# Designing a nanobody against a Micromonospora DUF664 protein

The target was a DUF664 domain-containing protein from Micromonospora.

Target sequence: MSLRTYAADEREMLLVFLQRQRDQVVCGVADFPEDARRVATPNGLTVPRLVCHLRDVERCWLRRWFAGEKDLAAFGLDTDDLGVPPTPDRVPLPELVEAYVAESRRCDEVVAAHGLDDVAANGRHTLRWILHHLVAETARHLGHLDLLREAAAGGPADGPVDGGATVITPAPAVRPRTGASPR

Starting nanobody (VHH), numbered sequentially like the target: QVQLVESGGGLVQPGGSLRLSCAASGFTFKRGIMGWYRQAPGKQRELVARFYNGKFKDYADSVKGRFTISGDNAKNTVYLQMNSLKPEDTAVYYCNALPFGGGGSGDGYEYWGQGTQVTVSS

Backbone model:
């Protein structure tokens, strides 16, 4: 096996590093139990919300702002029959992962068609900048995923019973983000 | 040392089936990503299927519904069952692995097999 990633140019390294982060997110979610889907960080981030967010981040940065595609929903599912935008809280994890992976492949088509110095349709960012941002953003949330997986596997320890037990509070419902810039 | 050995390629008529095998040593496929890629003459290598932590399966659109990736834990082997083969499926098929090491001691490298030829021709 050659050391291809070590000797690769900047473009290849950016794409490999981004794909490595995506792959680790998928691995981390693939065996995450559905009955722990409401385990949350203190600020309400859950595994379903994290996956949905990462899919939206790629869609917004590469397709909406870089490529200038219009009418992209933040999450790719149609509204349900009640006219309410779908939320990740009610979507099975395998379906959320499938949507994330499909979005990644669609975004790769955009990247393949452009050079690193091409400027986004929004006039503010190069593709180079966007790819660096996506690597950092995905890696940061992979860290959050690691913590969520740890919490789900161990849960809060039974504390002393002198005043109560430690509990994990379910995350509140998150309103779908529409038209907003991803963070 | 991680080592991947592909087998099962060959010549088959359109509509036929083949099963590719990838025997792994040096890691278990339940703790990483195994994948199949292919490269046709004059074309770029492309993803066919990925198998994440022995659970999540992902397929290229061109093979979805026809190809199935699977694994055998006892043999530490990943398979690609290819049904309804078309001339467009003619390529060298490569097994790929990205093992995740524990405790930060993994080597971090992506590994490839030598490839196995699949030819779909009347």
């Amino acid at each position: 096996m050659s050391l291809r990633t070590y000797a690769a140019d900047e473009r290849e390294m950016l794409l490999v590093f981004l794909q490595r982060q995506r792959d680790q997110v998928v691995c981390g979610v693939a065996d995450f139990p559905e009955d722990a889907r409401r385990v949350a960080t203190p600020n309400g981030l859950t595994v379903p919300r994290l996956v949905c967010h990462l899919r939206d981040v790629e869609r917004c940065w590469l397709r909406r702002w870089f490529a200038g595609e219009k009418d992209l929903a933040a999450f790719g599912l149609d509204t349900d029959d009640l006219g309410v935008p779908p939320t990740p809280d009610r979507v099975p994890l395998p379906e959320l992962v499938e949507a994330y992976v499909a979005e990644s492949r669609r975004c790769d088509e955009v990247v393949a068609a452009h050079g690193l110095d091409d400027v986004a349709a929004n006039g503010r960012h190069t593709l180079r900048w966007i790819l660096h941002h996506l690597v950092a953003e995905t890696a940061r949330h992979l860290g959050h995923l690691d913590l969520l997986r740890e919490a789900a596997a161990g849960g809060p320890a039974d504390g002393p019973v002198d005043g109560g037990a430690t509990v994990i509070t379910p995350a509140p419902a998150v309103r779908p983000r529409t038209g907003a810039s991803p963070r | 040392q991680v080592q991947l050995v592909e087998s099962g390629g060959g010549l088959v008529q359109p509509g036929g089936s083949l099963r590719l095998s990838c025997a792994a040593s040096g890691f278990t496929f339940k703790r990483g990503i195994m994948g199949w890629y292919r490269q046709a003459p004059g074309k770029q290598r492309e993803l066919v299927a990925r198998f994440y932590n022995g659970k999540f399966k992902d397929y290229a659109d061109s093979v979805k519904g026809r190809f199935t990736i699977s694994g055998d834990n006892a043999k530490n082997t990943v398979y690609l069952q290819m049904n309804s083969l078309k001339p467009e499926d003619t390529a060298v098929y490569y097994c790929n692995a990205l093992p995740f090491g524990g405790g930060g001691s993994g080597d971090g490298y992506e590994y490839w097999g030598q490839g196995t030829q699949v030819t779909v021709s009347s």

All structures and effects described here were computed, and none was confirmed by experiment.

## 1. G104→F

The binder with G104→F was predicted to underperform the reference, meaning the best design so far, which here was the starting nanobody. G104, in a glycine-rich stretch of CDR3, had made no consistent contact with the target. With phenylalanine there, the complex could not be modelled with confidence. Glycine allows backbone shapes that larger residues resist, so the loop may have needed that freedom.

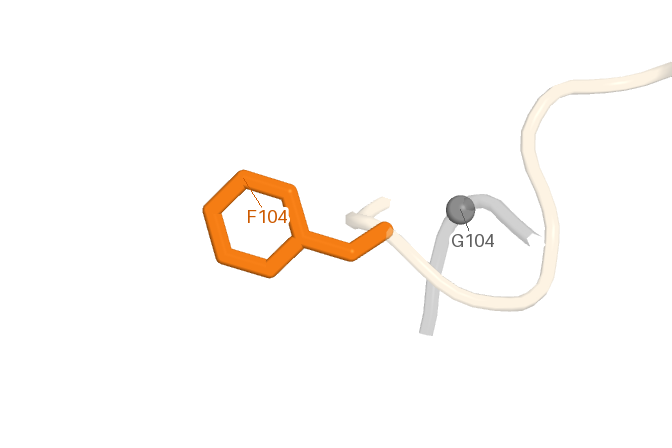
G104→F, with the old side chain in gray and the new one in orange; target residues, blue in these close-ups, are too distant to appear here. Only one of the repeated predictions is pictured each time, with dashes for its possible hydrogen bonds; the description keeps to bonds found in a majority of the models.

## 2. N53→G

In the computational screen, N53→G was predicted to weaken binding. N53, in CDR2, had rested against the target's C27 and hydrogen-bonded to its backbone. The glycine variant had no reliable placement on the target, so its contacts could not be read. Glycine removes the side chain and also loosens the backbone, and this variant could not separate the two effects.

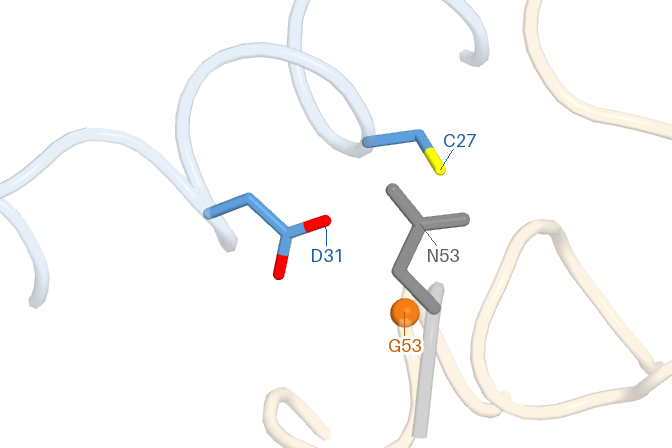
N53→G, shown with target residues C27 and D31.

## 3. K55→Y

Relative to the reference, K55→Y made the nanobody a poorer predicted binder. K55, also in CDR2, had lain against the target's D31, while the tyrosine variant gave no trustworthy arrangement of the two proteins. A flexible, positive side chain plausibly suited this acidic neighbor better than a rigid, neutral ring.

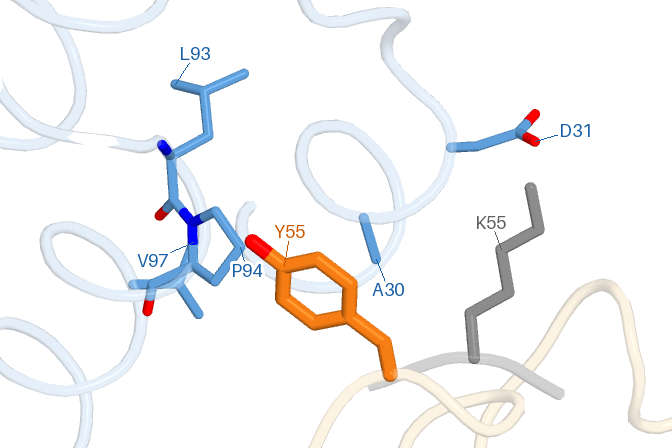
K55→Y, shown with target residues A30, D31, L93, P94 and V97.

## 4. Y111→L

The Y111→L variant was dropped, with worse predicted binding. Y111, at the end of CDR3, had no stable contact with the target, yet replacing it left the docking uncertain. The contacts did not explain this loss.

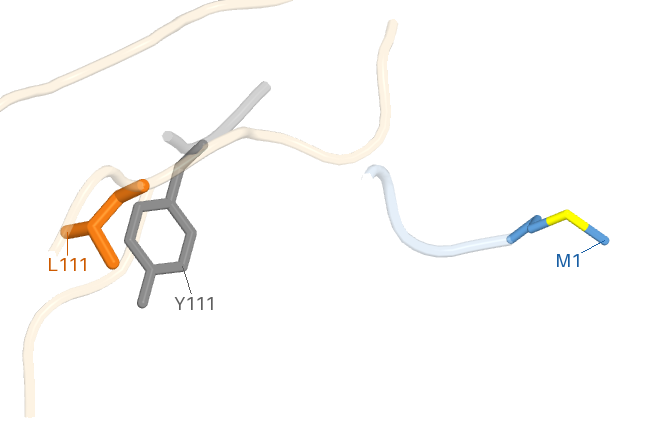
Y111→L, shown with target residue M1.

## 5. I33→R

For I33→R, predicted binding to the target was higher, and this variant became the reference. I33, in CDR1, had packed against D23 and C27 on a target helix. Arginine gave up C27, but kept the packing against D23 and added a salt bridge to it. The likely benefit was that a positive partner now met a carboxylate that had faced a hydrocarbon side chain.

Nearby binder residues adjusted. R50 lost its own salt bridge to D23 and settled against the target's Q19, K55 formed a salt bridge with the target's D31, and L98 gained contact with D23. The bridge to D23 had therefore changed hands, and the gain may have come from the whole rearrangement.

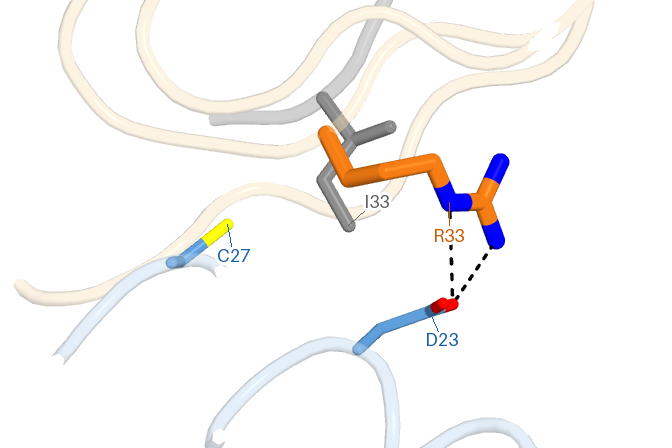
I33→R, shown with target residues D23 and C27.

## 6. R33→P

The binder with R33→P was predicted to underperform the reference, so arginine stayed. Proline still touched the target's D23 but could not form a salt bridge. The binder's R50 resumed that role and left the target's Q19, while N53 lost both its packing and its hydrogen bond with the target's C27. A bridge from R50 apparently could not make up for these losses, and proline's constrained backbone may have added to the cost.

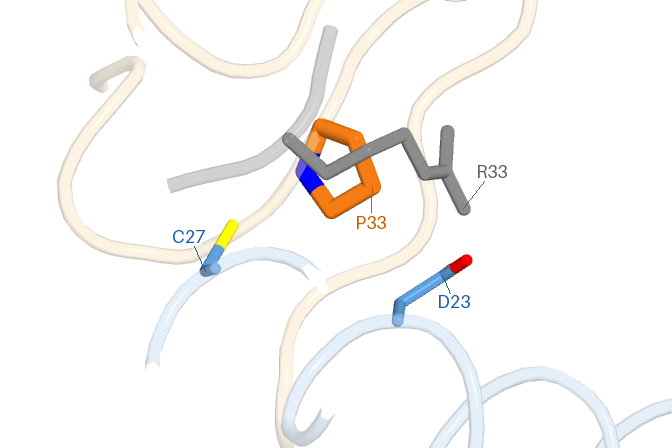
R33→P, shown with target residues D23 and C27.

## 7. N53→A

In the screen, N53→A was predicted to leave binding about the same, and it was not adopted. In the current reference, N53 packed against the target's C27 and D31 and hydrogen-bonded to both. Alanine only grazed C27. The binder shifted on the target, and its R50 regained a salt bridge with the target's D23. Losing two hydrogen bonds at no clear cost suggested that they contributed little overall, or that the shift compensated for them.

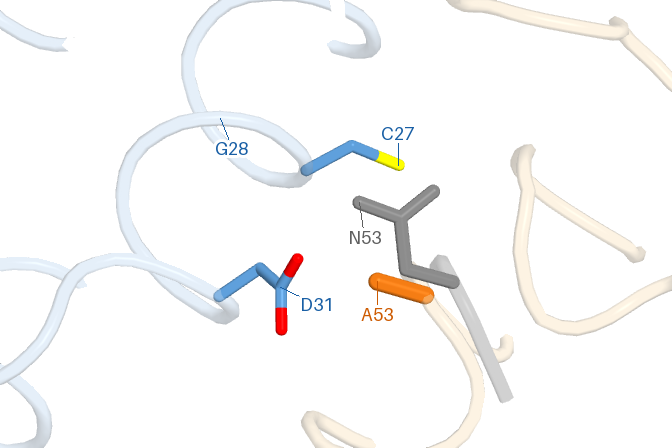
N53→A, shown with target residues C27, G28 and D31.

## 8. N53→H

Relative to the reference, N53→H gave a roughly equivalent predicted binder, and asparagine remained. Histidine lay against the target's A30 and D31 without either of the old hydrogen bonds. The binder's F56 gained contact with target residues A30 and P94 but left V101. Its Y52 also moved off the target's C27, and its K55 lost the salt bridge to D31. CDR2 seemed able to trade one set of contacts for another of similar value.

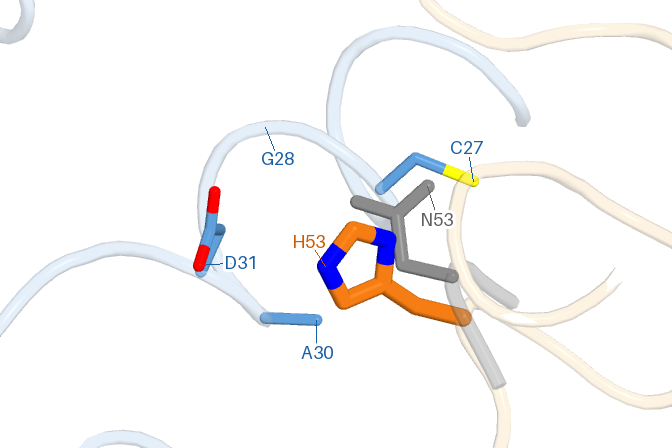
N53→H, shown with target residues C27, G28, A30 and D31.

## 9. R33→Y

The R33→Y variant was rejected, with far worse predicted binding. Tyrosine kept contact with the target's D23 but lost the salt bridge, and the binder's R50 did not take it over. R50 also left the target's Q19, and the binder's L98 left D23. A bulky neutral ring probably left the carboxylate poorly compensated while disturbing the packing around it.

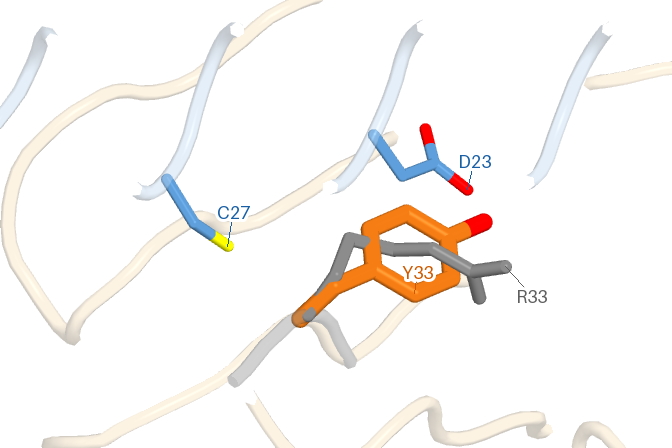
R33→Y, shown with target residues D23 and C27.

## 10. G32→P

For G32→P, predicted binding was lower, and glycine was retained. G32, in CDR1, had only brushed the target's C27, and proline made no lasting contact. So faint a contact seemed too little to explain the result. Proline may instead have imposed an unsuitable backbone shape immediately beside the binder's R33.

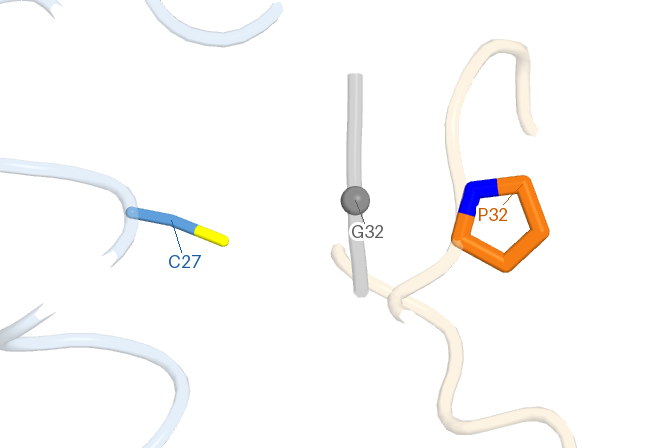
G32→P, shown with target residue C27.

## 11. Y111→L

The binder with Y111→L was predicted to roughly match the reference, and the change was not kept. In this background, which carried R33, Y111 lay against S2 and R4 near the target's N terminus. Leucine made only a glancing contact with the target's L3, so the tyrosine contacts appeared dispensable. The same change had been harmful in the starting design. Perhaps the improved interface around R33 made the binder more tolerant here.

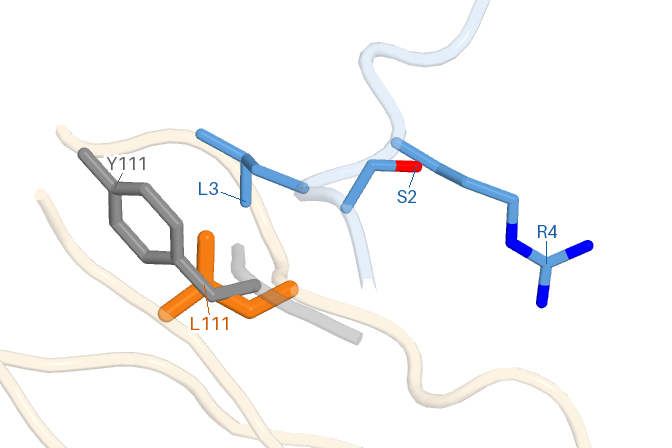
Y111→L, shown with target residues S2, L3 and R4.

## 12. R33→H

In the screen, R33→H was predicted to weaken binding greatly, and it was discarded. Where arginine had packed against the target's D23 and formed a salt bridge, histidine yielded no dependable model of the complex. Histidine is shorter and mostly uncharged at neutral pH, so it probably supplied neither the reach nor the charge that D23 favored.

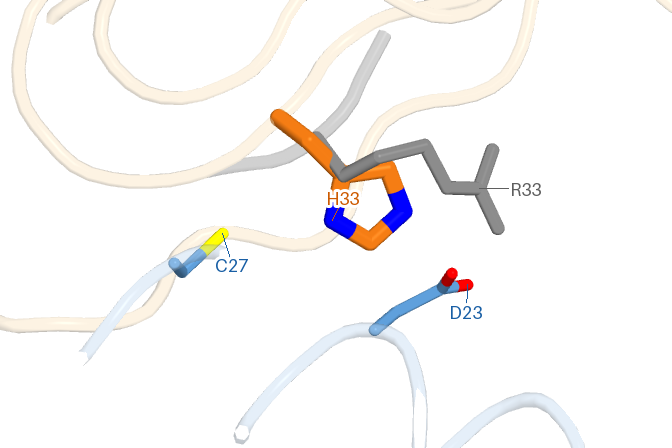
R33→H, shown with target residues D23 and C27.

## 13. D58→Y

Relative to the reference, D58→Y made an approximately equal predicted binder, so aspartate stayed. D58, in CDR2, had touched V101 and formed a salt bridge with R105 on another target helix. Tyrosine packed against both but lost the bridge, and the binder's D61 lost its bridge to R105 too. Meanwhile, the backbone of the binder's G103 gained a hydrogen bond to the target's D146. The new contacts may have offset the lost charge pairs, which suggested that R105 was a less demanding site than D23.

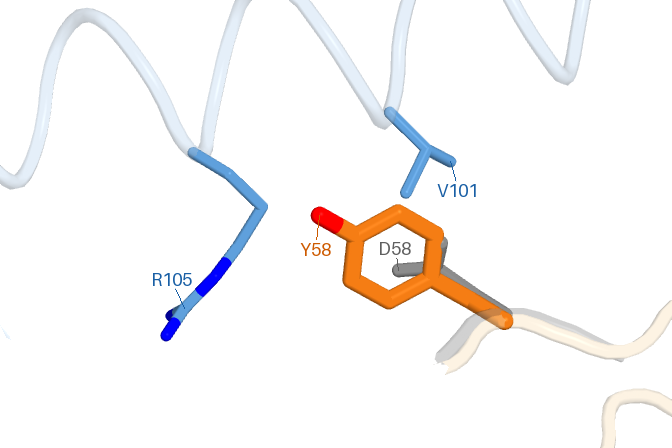
D58→Y, shown with target residues V101 and R105.

## 14. L98→I

The L98→I variant was a keeper, predicted to bind better, and it became the reference with R33 carried forward. L98, in CDR3, had packed against the target's R20 and D23, whereas isoleucine touched only R20. The binder's framework residue R45 also came near the target's R4, a pairing of like charges.

These contacts did not account for the gain. Isoleucine branches closer to the backbone than leucine does, so it may have steadied the base of CDR3 or left more room for R33 to meet D23.

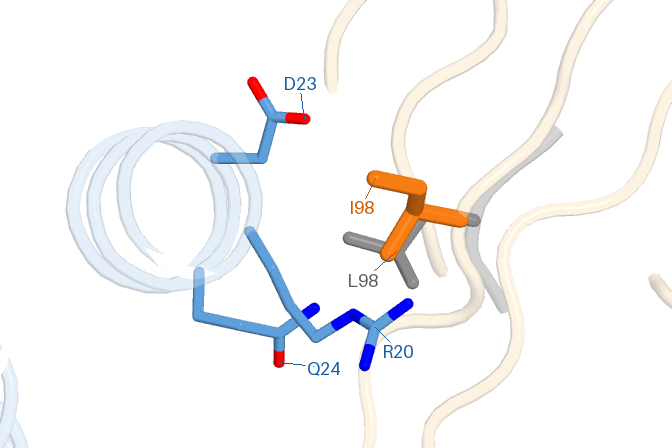
L98→I, shown with target residues R20, D23 and Q24.

## 15. R33→Y

For R33→Y, now alongside I98, predicted binding was again much lower, and arginine remained. Tyrosine once more touched the target's D23 without a salt bridge. In CDR3, the backbones of P99 and G101 lost their hydrogen bonds to the target's Q24, and Y109 left the target's Y6. The binder's E110 gained a salt bridge with the target's R20, while its D61 approached the like-charged E109 of the target. A large loss in two backgrounds strengthened the inference that this site favored arginine's charge and shape over a ring.

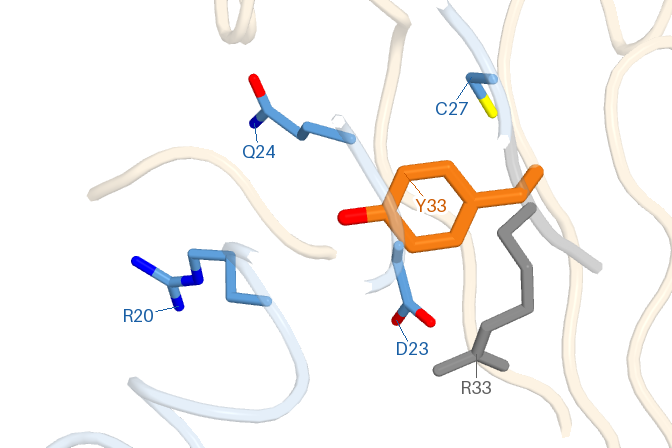
R33→Y, shown with target residues R20, D23, Q24 and C27.

## 16. D58→E

The binder with D58→E was predicted to perform about as well as the reference, which stayed as it was. Glutamate preserved the contact with the target's V101 and the salt bridge to R105, and its longer chain also packed against R105. Elsewhere, the binder's Y52 lost its hydrogen bond to the target's D23. With aspartate, glutamate and tyrosine all faring similarly, position 58 appeared permissive.

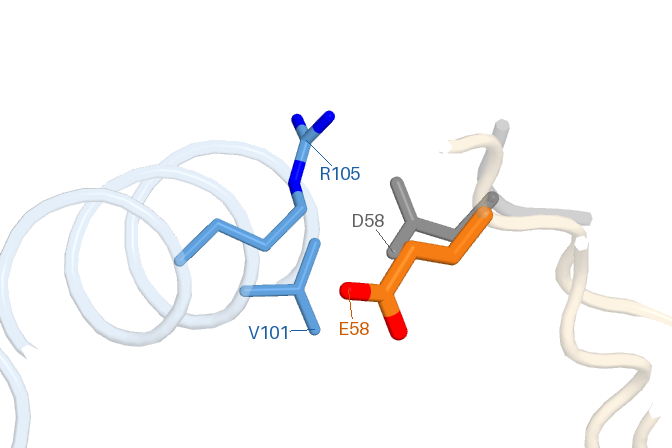
D58→E, shown with target residues V101 and R105.

## 17. N53→A

In the screen, N53→A was predicted to strengthen binding, and it joined R33 and I98 in the reference. Alanine gave up asparagine's packing and hydrogen bonds with the target's C27 and D31, and only lightly touched C27 and A30. The binder's K55 exchanged its salt bridge to D31 for a hydrogen bond to the backbone of the target's A30. Its Y52 gained the target's V101 while losing contact with C27 and the hydrogen bond to D23. The binder's D61 also moved near the target's like-charged E109.

A small side chain may have let CDR2 settle differently without the looseness of glycine. This change had been neutral before I98 was present, so its benefit appeared to depend on that background.

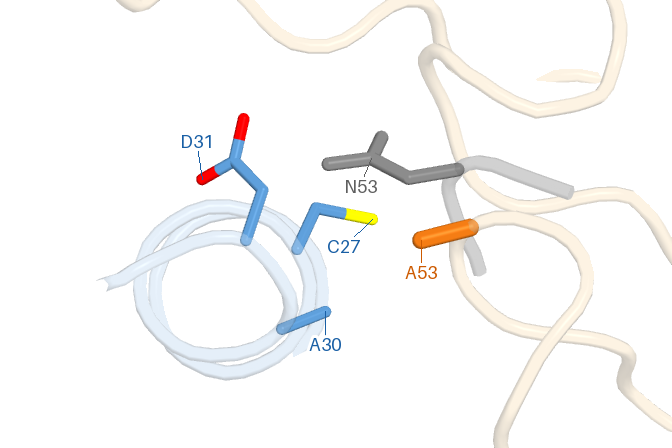
N53→A, shown with target residues C27, A30 and D31.

## What the predictions favored

The best design carried I33→R + L98→I + N53→A. It was predicted to bind far better than the starting nanobody, and its interface was modelled with confidence.

Final sequence: QVQLVESGGGLVQPGGSLRLSCAASGFTFKRGRMGWYRQAPGKQRELVARFYAGKFKDYADSVKGRFTISGDNAKNTVYLQMNSLKPEDTAVYYCNAIPFGGGGSGDGYEYWGQGTQVTVSS

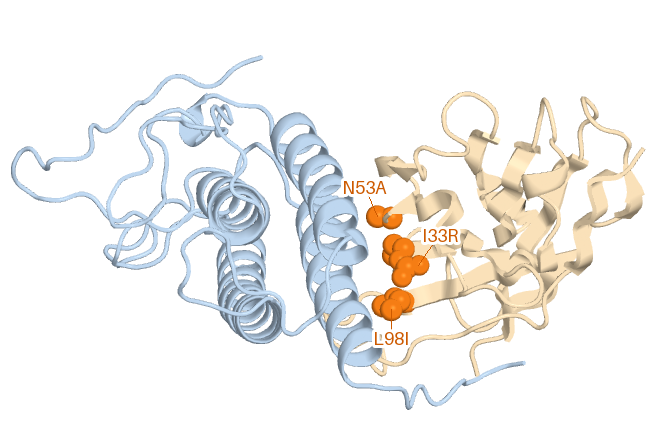
The whole final complex, with the target in pale blue, the binder in pale orange and the side chains that differ from the start as orange spheres.

Above all, the predictions favored a long, positive side chain at binder position 33, where arginine paired with the target's D23. Along the same target helix, the binder's R50 and Y52 engaged Q19, and its CDR3 backbone hydrogen-bonded to R20 and Q24. Aromatic side chains supplied much of the packing: Y52 against the target's D23, V26 and V101, F56 against A30, P94, V97 and E98, and F100 against Q24, C27, G28 and R149. These three were never varied, so their importance was inferred from contacts alone.

The binder's D58 and D61 formed salt bridges with the target's R105, although position 58 also accepted glutamate or tyrosine. The predictions preferred isoleucine to leucine at binder position 98 and, with that in place, a small alanine at 53. They also favored keeping lysine at 55, near the target's A30 and D31.

The changes to avoid were tyrosine or histidine at 33, which carried the largest predicted losses, followed by proline at 32 or 33. Glycine at 53, tyrosine at 55, phenylalanine at 104 and leucine at 111 were each disfavored in the starting design, though the last was tolerated once R33 was present.